A phenylalanine juts from a helix in the middle of this binding site, and in the starting design an arginine, a leucine and a phenylalanine of the binder gathered around it. It belongs to the target, a yeast Trafficking protein particle complex subunit 2-like protein. The binder was an 88-residue minibinder with three helices.

Target sequence: MTKINFVSLISRDDKPLYIQLFDVGDALGKDDANRFLKYNFLSHMALDVFLLPMSLNLREQQQPQSHDGILLLFIQDEVMVYGMETNNGLKIVVGVGEGEPLLADLKEVFSKLYKVYLRQICNPFTDLEKGEDVLQTKRFDSGVKAIVDAFPAKPVAP

Starting binder: GLSPGQMSRREQRELEEGIRRRLREFQAQAGDLALELVRLYRRYFESGGDPRIRRRIRAVERKIRRVLERFGGNPRYVIRELERYVRQ

Backbone model:
Amino acid sequence: MTKINFVSLISRDDKPLYIQLFDVGDALGKDDANRFLKYNFLSHMALDVFLLPMSLNLREQQQPQSHDGILLLFIQDEVMVYGMETNNGLKIVVGVGEGEPLLADLKEVFSKLYKVYLRQICNPFTDLEKGEDVLQTKRFDSGVKAIVDAFPAKPVAP
Amino acid sequence: GLSPGQMSRREQRELEEGIRRRLREFQAQAGDLALELVRLYRRYFESGGDPRIRRRIRAVERKIRRVLERFGGNPRYVIRELERYVRQ
């Protein structure tokens, strides 16, 4: 079944802002530690792939009806890593495992993630003096988790 | 899907093999450290903040920071994610 393994946000200045993982077990054994490290590493590699000349050309030439700004950056160990650069310059990265997601479902995830981000940074009670830590709140974690939990788990035909 | 205008199949395989190689190297250097750090955080919270455990945590954090810097990661977020995982 398709599921989101991680969500990551990268600033317009190419600095990591946020990551949350969704596919790591409670009793962290060696395999869980490797998965934890994998998703963190893949989030970092997504930025490097975003900056490749070929990826930049694709974003400048992309067809609206095909992608709506969402790129499949790469596939690693059956995790499909998608990225989108928003109008604000924020880069949103979503790792999807256990199958290819429907484009409509993926577009909904990216749209909702951007809205939750904007709500967080535009909230008048947000302490903007925290800089990089502005997204490090339980409220933002819960907002991202709600979007991930609503993501349709489509069964892959057996 | 999301395939039109992407890299050639050969270029994509080479990119993905390079990523796989660096991932395996990263996991080999950091895996045991990450596991140790999670176990130390659990003991630290269960103990009510034993300063001897905190000192060991700081030592392991220094080691994993060096690995993360070599591989381009942000140690602050990785360590925070490990701590958050334990607190769940």

All the structures and binding effects described here were computed, not measured. Each mutant was compared with the parent sequence, meaning the best design up to that point.

## Mutant 1: I64->F/Y77->F

The binder's I64, in helix 2, had no lasting contact with the target. Its Y77, in helix 3, lay against target P16, L17 and Q136 and hydrogen-bonded to the backbones of P16 and E132. Put simply, the pair was predicted to make the binder stick more tightly, and this mutant became the parent sequence.

F64 reached target L37, while F77 gave up the hydrogen bonds and rested on P16, L17 and I19. Added nonpolar contact probably outweighed the lost bonds, though neither change was tested alone.

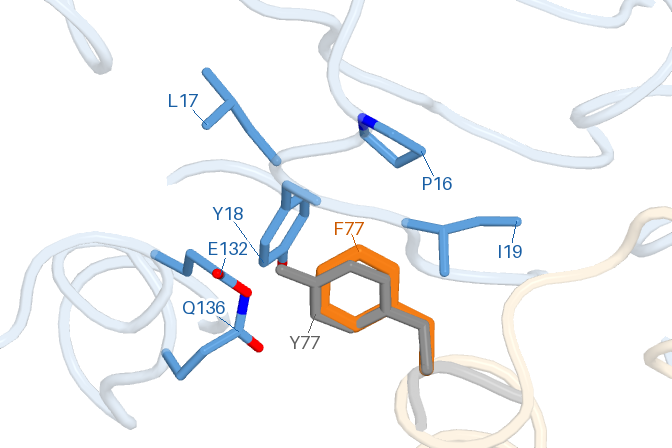
Y77->F beside target P16, L17, Y18, I19, E132 and Q136, with the old side chain gray, the new one orange and target residues blue. The close-ups each come from a single predicted structure, whose polar contacts are dashed; the description keeps to bonds found in a majority of the models.

## Mutant 2: G5->Y/L82->R

G5, in the binder's opening loop, grazed target M54, and L82 in helix 3 leaned on target F36. The variant was predicted to be strongly affinity-lowering and was dropped.

Y5 only brushed target L58 and Q61, and R82 found no stable partner. The binder's R42, E81 and Y85 also lost contact with target D26, I19 and V24, respectively. Putting a charge where leucine had covered an aromatic ring may have unsettled this region, although Y5 could share the blame.

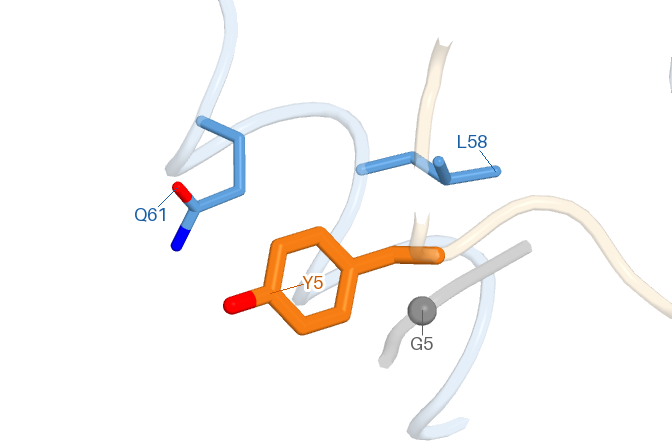
G5->Y near target L58 and Q61, with the old binder superimposed on the new pose.

## Mutant 3: E16->V

E16 in binder helix 1 stretched along target F74 and I75, hydrogen-bonding to the I75 backbone. Modelling E16->V suggested poorer binding, so the parent sequence stayed.

Valine only skimmed target I75 and Q76, and farther off, the backbone of binder G72 lost its hydrogen bond to target H44. The short, branched side chain probably lacked the reach to lie against this target strand.

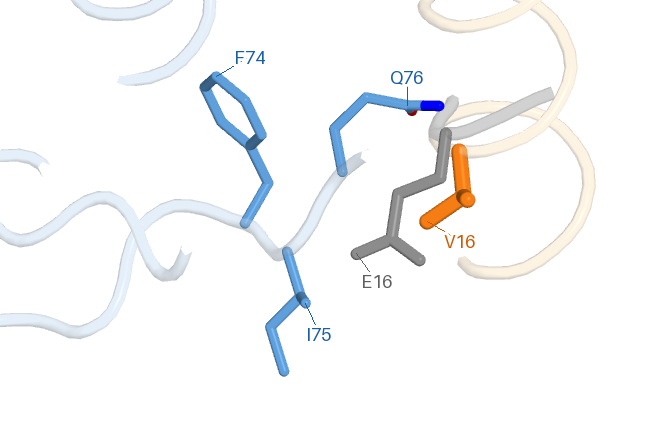
E16->V alongside target F74, I75 and Q76.

## Mutant 4: L23->R/F64->N

The binder's L23 sat against target K38 and F41, the central phenylalanine, while its F64 covered target L37. The predicted effect on affinity was severely detrimental, and neither change was kept.

The mutant could not be placed reliably on the target, so its contacts were unknown. Plausibly, arginine brought a positive charge too close to K38, while the small, polar asparagine left L37 uncovered. Either change, or both, could have been responsible.

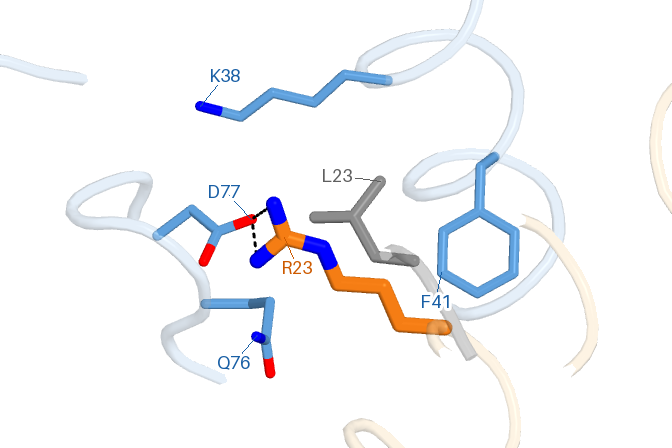
L23->R with target K38, F41, Q76 and D77.

## Mutant 5: Q88->S

Q88, at the binder's C-terminus, had no regular partner on the target. After Q88->S, the binder was expected to bind much as before, and glutamine stayed.

Serine did not engage the target either. Exchanging polar side chains outside the interface presumably left little to gain or lose.

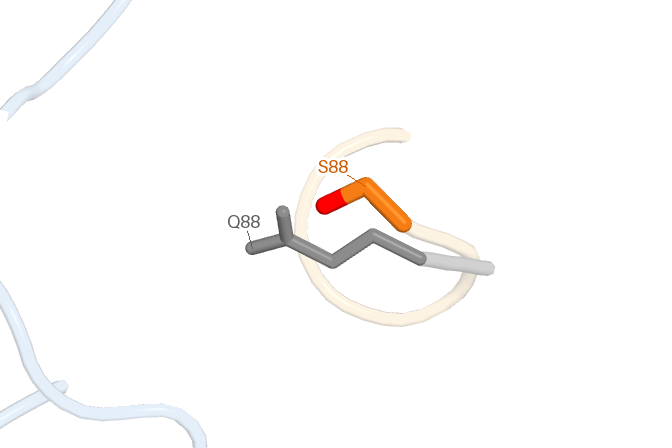
Q88->S with the old binder overlaid on the new pose and no target residue near enough to draw.

## Mutant 6: E11->D

E11, early in binder helix 1, made only glancing contact with target M54. In short, E11->D left predicted binding about where it was, and it was not adopted.

Aspartate kept the negative charge but, being one carbon shorter, made no consistent contact. The brush with M54 had apparently been worth little.

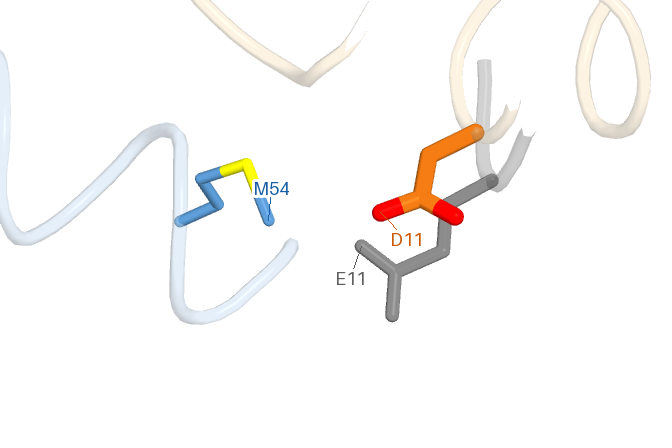
E11->D near target M54.

## Mutant 7: A30->W/R80->Y

The small A30 in binder helix 1 nestled against target L37. In helix 3, R80 lay along target Q136 and hydrogen-bonded to it. This variant was computed to be sharply affinity-lowering and was discarded.

No trustworthy bound arrangement emerged, so contacts could not explain the drop. Tryptophan may have been too bulky for a spot where alanine let binder and target helices approach closely, but losing the flexible, charged R80 could also have mattered.

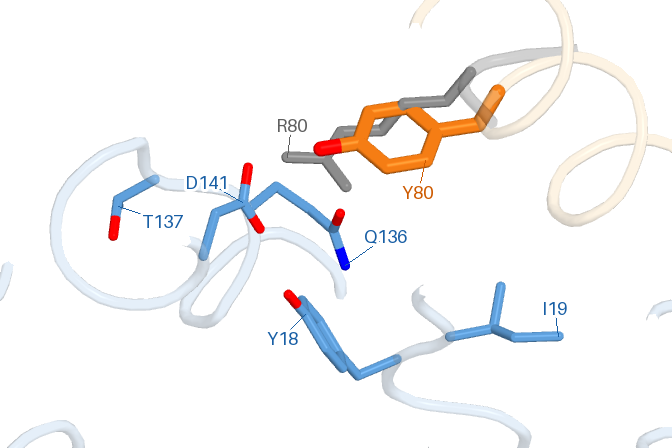
R80->Y with target Y18, I19, Q136, T137 and D141, the mutant being superimposed on the earlier design's pose.

## Mutant 8: G73->L

G73, in the loop between binder helices 2 and 3, hardly reached target H44. The calculation for G73->L suggested better binding, and the change entered the parent sequence.

Leucine settled against target N40, F41 and H44, and the backbone of binder F71 gained a hydrogen bond to H44. As the only change, it could take the credit. Glycine has no side chain, so leucine probably covered a part of the target helix that had been going unused.

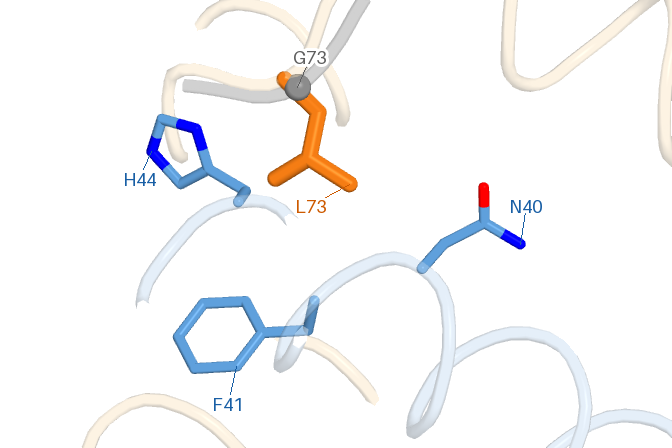
G73->L beside target N40, F41 and H44.

## Mutant 9: F26->W/N74->L

The binder's F26 rested on target L37 and F41, and its loop residue N74 just grazed target P16. No real effect on affinity was predicted, and the parent sequence was retained.

W26 kept both partners and hydrogen-bonded to the L37 backbone. L74 met target P16 and H44, bonding to the latter through its own backbone. Helix 3 gained contacts with target Y18, I19 and D141, but helix 1 lost others with M45, K30 and G29. The gains and losses may simply have cancelled.

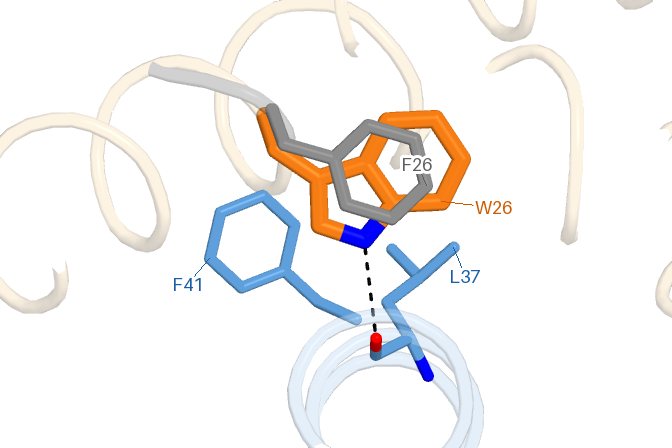
F26->W next to target L37 and F41.

## Mutant 10: L73->K/E81->R

The binder's L73 lay across target N40, F41 and H44, while its E81 touched target F36. After both changes, the modelled binder held on about as before, so neither was carried forward.

K73 still lay against F41 and H44 and hydrogen-bonded to H44, suggesting that lysine's long carbon chain could stand in for leucine. R81 touched target I19 and F36 and hydrogen-bonded to Q136 and the I19 backbone. Perhaps offsetting this, binder F71 and G72 lost their backbone bonds to H44, and binder D32 lost its salt bridge to target K30.

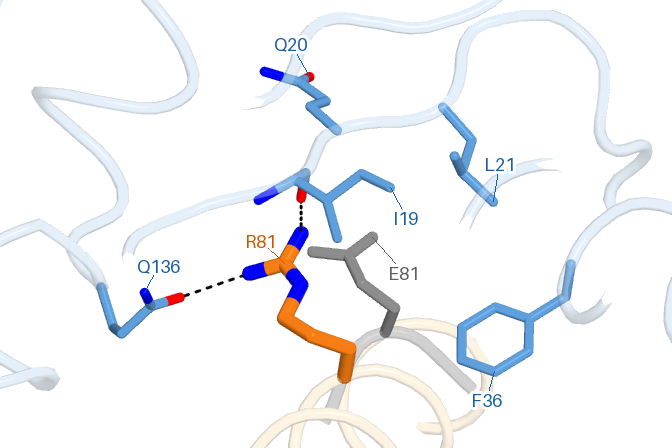
E81->R among target I19, Q20, L21, F36 and Q136.

## Mutant 11: L2->Q/L82->I

In the parent sequence, L2 had no persistent contact, and L82 pressed on target F36. In plain terms, these changes were predicted to leave the binder sticking about as tightly, and both leucines stayed.

Q2 remained unengaged, and I82 preserved the contact with F36. Set beside the arginine in mutant 2, this suggested that nonpolar character mattered more at position 82 than exact shape.

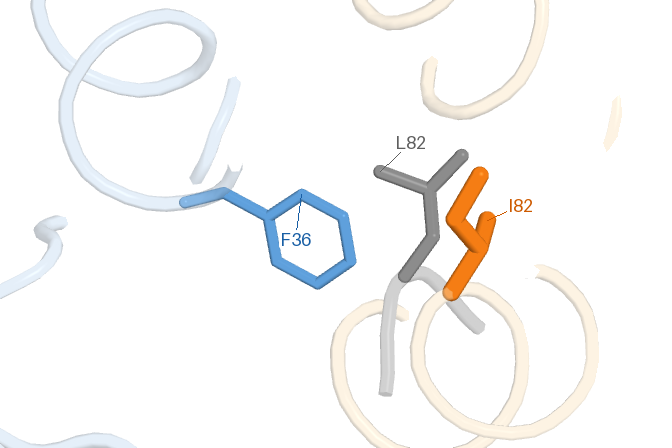
L82->I beside target F36.

## Mutant 12: G1->F/E16->W

The binder's G1 had no settled partner, while E16 still ran along target F74 and I75 and bonded to the I75 backbone. The variant was predicted to be affinity-preserving and did not replace the parent sequence.

F1 found nothing to hold. W16 lost the bond to I75 but still covered F74 and I75, and its backbone hydrogen-bonded to target Q76. Taken with the valine result, this hinted that position 16 needed reach more than negative charge.

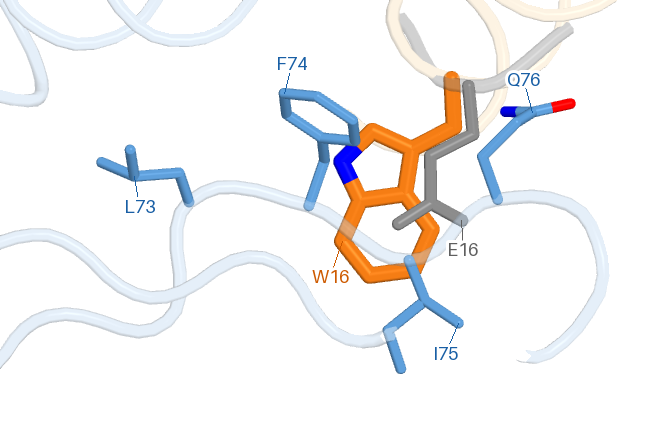
E16->W with target L73, F74, I75 and Q76.

## Mutant 13: V38->M/F77->I

V38 in binder helix 1 scarcely met target A27, and binder F77 sat on target P16 and L17. Modelling the pair pointed to better binding, and this mutant became the parent sequence.

M38 extended to target L28, A33 and F36, while I77 lay along the whole stretch from P16 to I19. Binder R80 took over from R84 in a salt bridge with target D141, and R84 came to rest on target Q20. The longer methionine and the branched isoleucine may each have fitted their largely nonpolar surroundings better, but their contributions could not be separated.

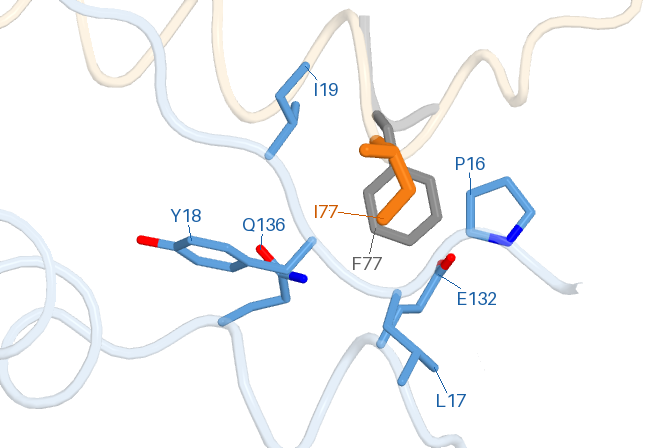
F77->I with target P16, L17, Y18, I19, E132 and Q136.

## Mutant 14: G5->E/I77->M

The binder's G5 lightly brushed target L58, and its I77 covered target P16, L17, Y18 and I19. The expected effect on affinity was essentially none, and the parent sequence stood.

E5 made no lasting contact. M77 kept P16, L17 and Y18 but not I19, and binder N74 slipped off P16. This patch seemed to accept more than one aliphatic shape, with no strict need for position 77 to touch I19.

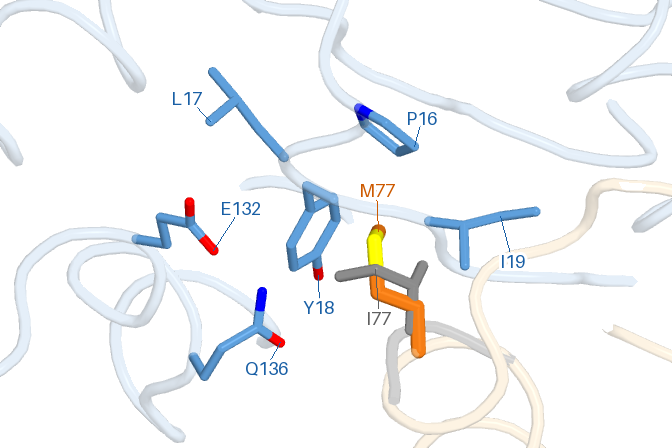
I77->M beside target P16, L17, Y18, I19, E132 and Q136.

## Mutant 15: R42->K/V78->T

R42 in binder helix 1 leaned on target L28, and V78 in helix 3 met target F36 and N40. After R42->K/V78->T, the binder was predicted to bind much as it had, and the changes were set aside.

Both new residues kept the same partners, though binder L35 lost touch with target A33. Lysine shares arginine's charge and long stem, and threonine is shaped much like valine, which probably explained the tolerance.

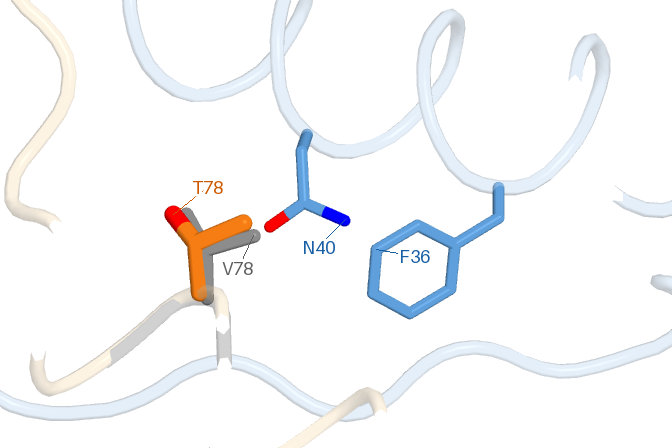
V78->T next to target F36 and N40.

## What this target wants

The best design was mutant 13, which carried V38->M/I64->F/G73->L/Y77->I relative to the start. It was predicted to bind far better than the starting binder, and its interface was modelled with confidence.

Final binder: GLSPGQMSRREQRELEEGIRRRLREFQAQAGDLALELMRLYRRYFESGGDPRIRRRIRAVERKFRRVLERFGLNPRIVIRELERYVRQ

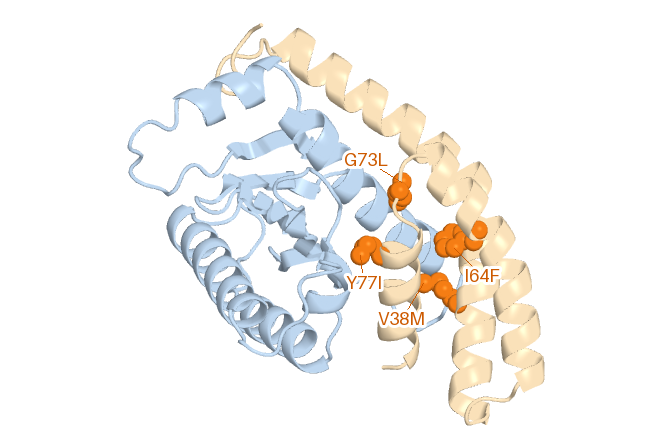
The whole final complex, with the target pale blue, the binder pale orange and the side chains that differ from the start as orange spheres.

The predictions favor broad, mostly nonpolar coverage of the target helix bearing F36, L37 and F41. Binder L23, F26 and L73 surrounded F41; F26, A30, A34 and F64 met L37; and M38, V78 and L82 covered F36. The clearest single lesson is to give position 73 a side chain long enough to reach F41 and H44, such as leucine or perhaps lysine.

At the target's strands, the predictions favor isoleucine or methionine at binder position 77, against P16 to Y18, and a long side chain at position 16, against F74 and I75. Around these patches, binder R20, D32, R76 and R80 paired with opposite charges on the target, although extra polar bonds did not reliably improve predicted binding.

The predictions argue against a short side chain such as valine at position 16. With less certainty, because the changes came in pairs, they also discourage arginine at 23 or 82, asparagine at 64, tryptophan at 30 and tyrosine at 5 or 80. Changes at the very ends of the chain seemed to do little, so the more promising places are those where a side chain can reach uncovered nonpolar surface on the target.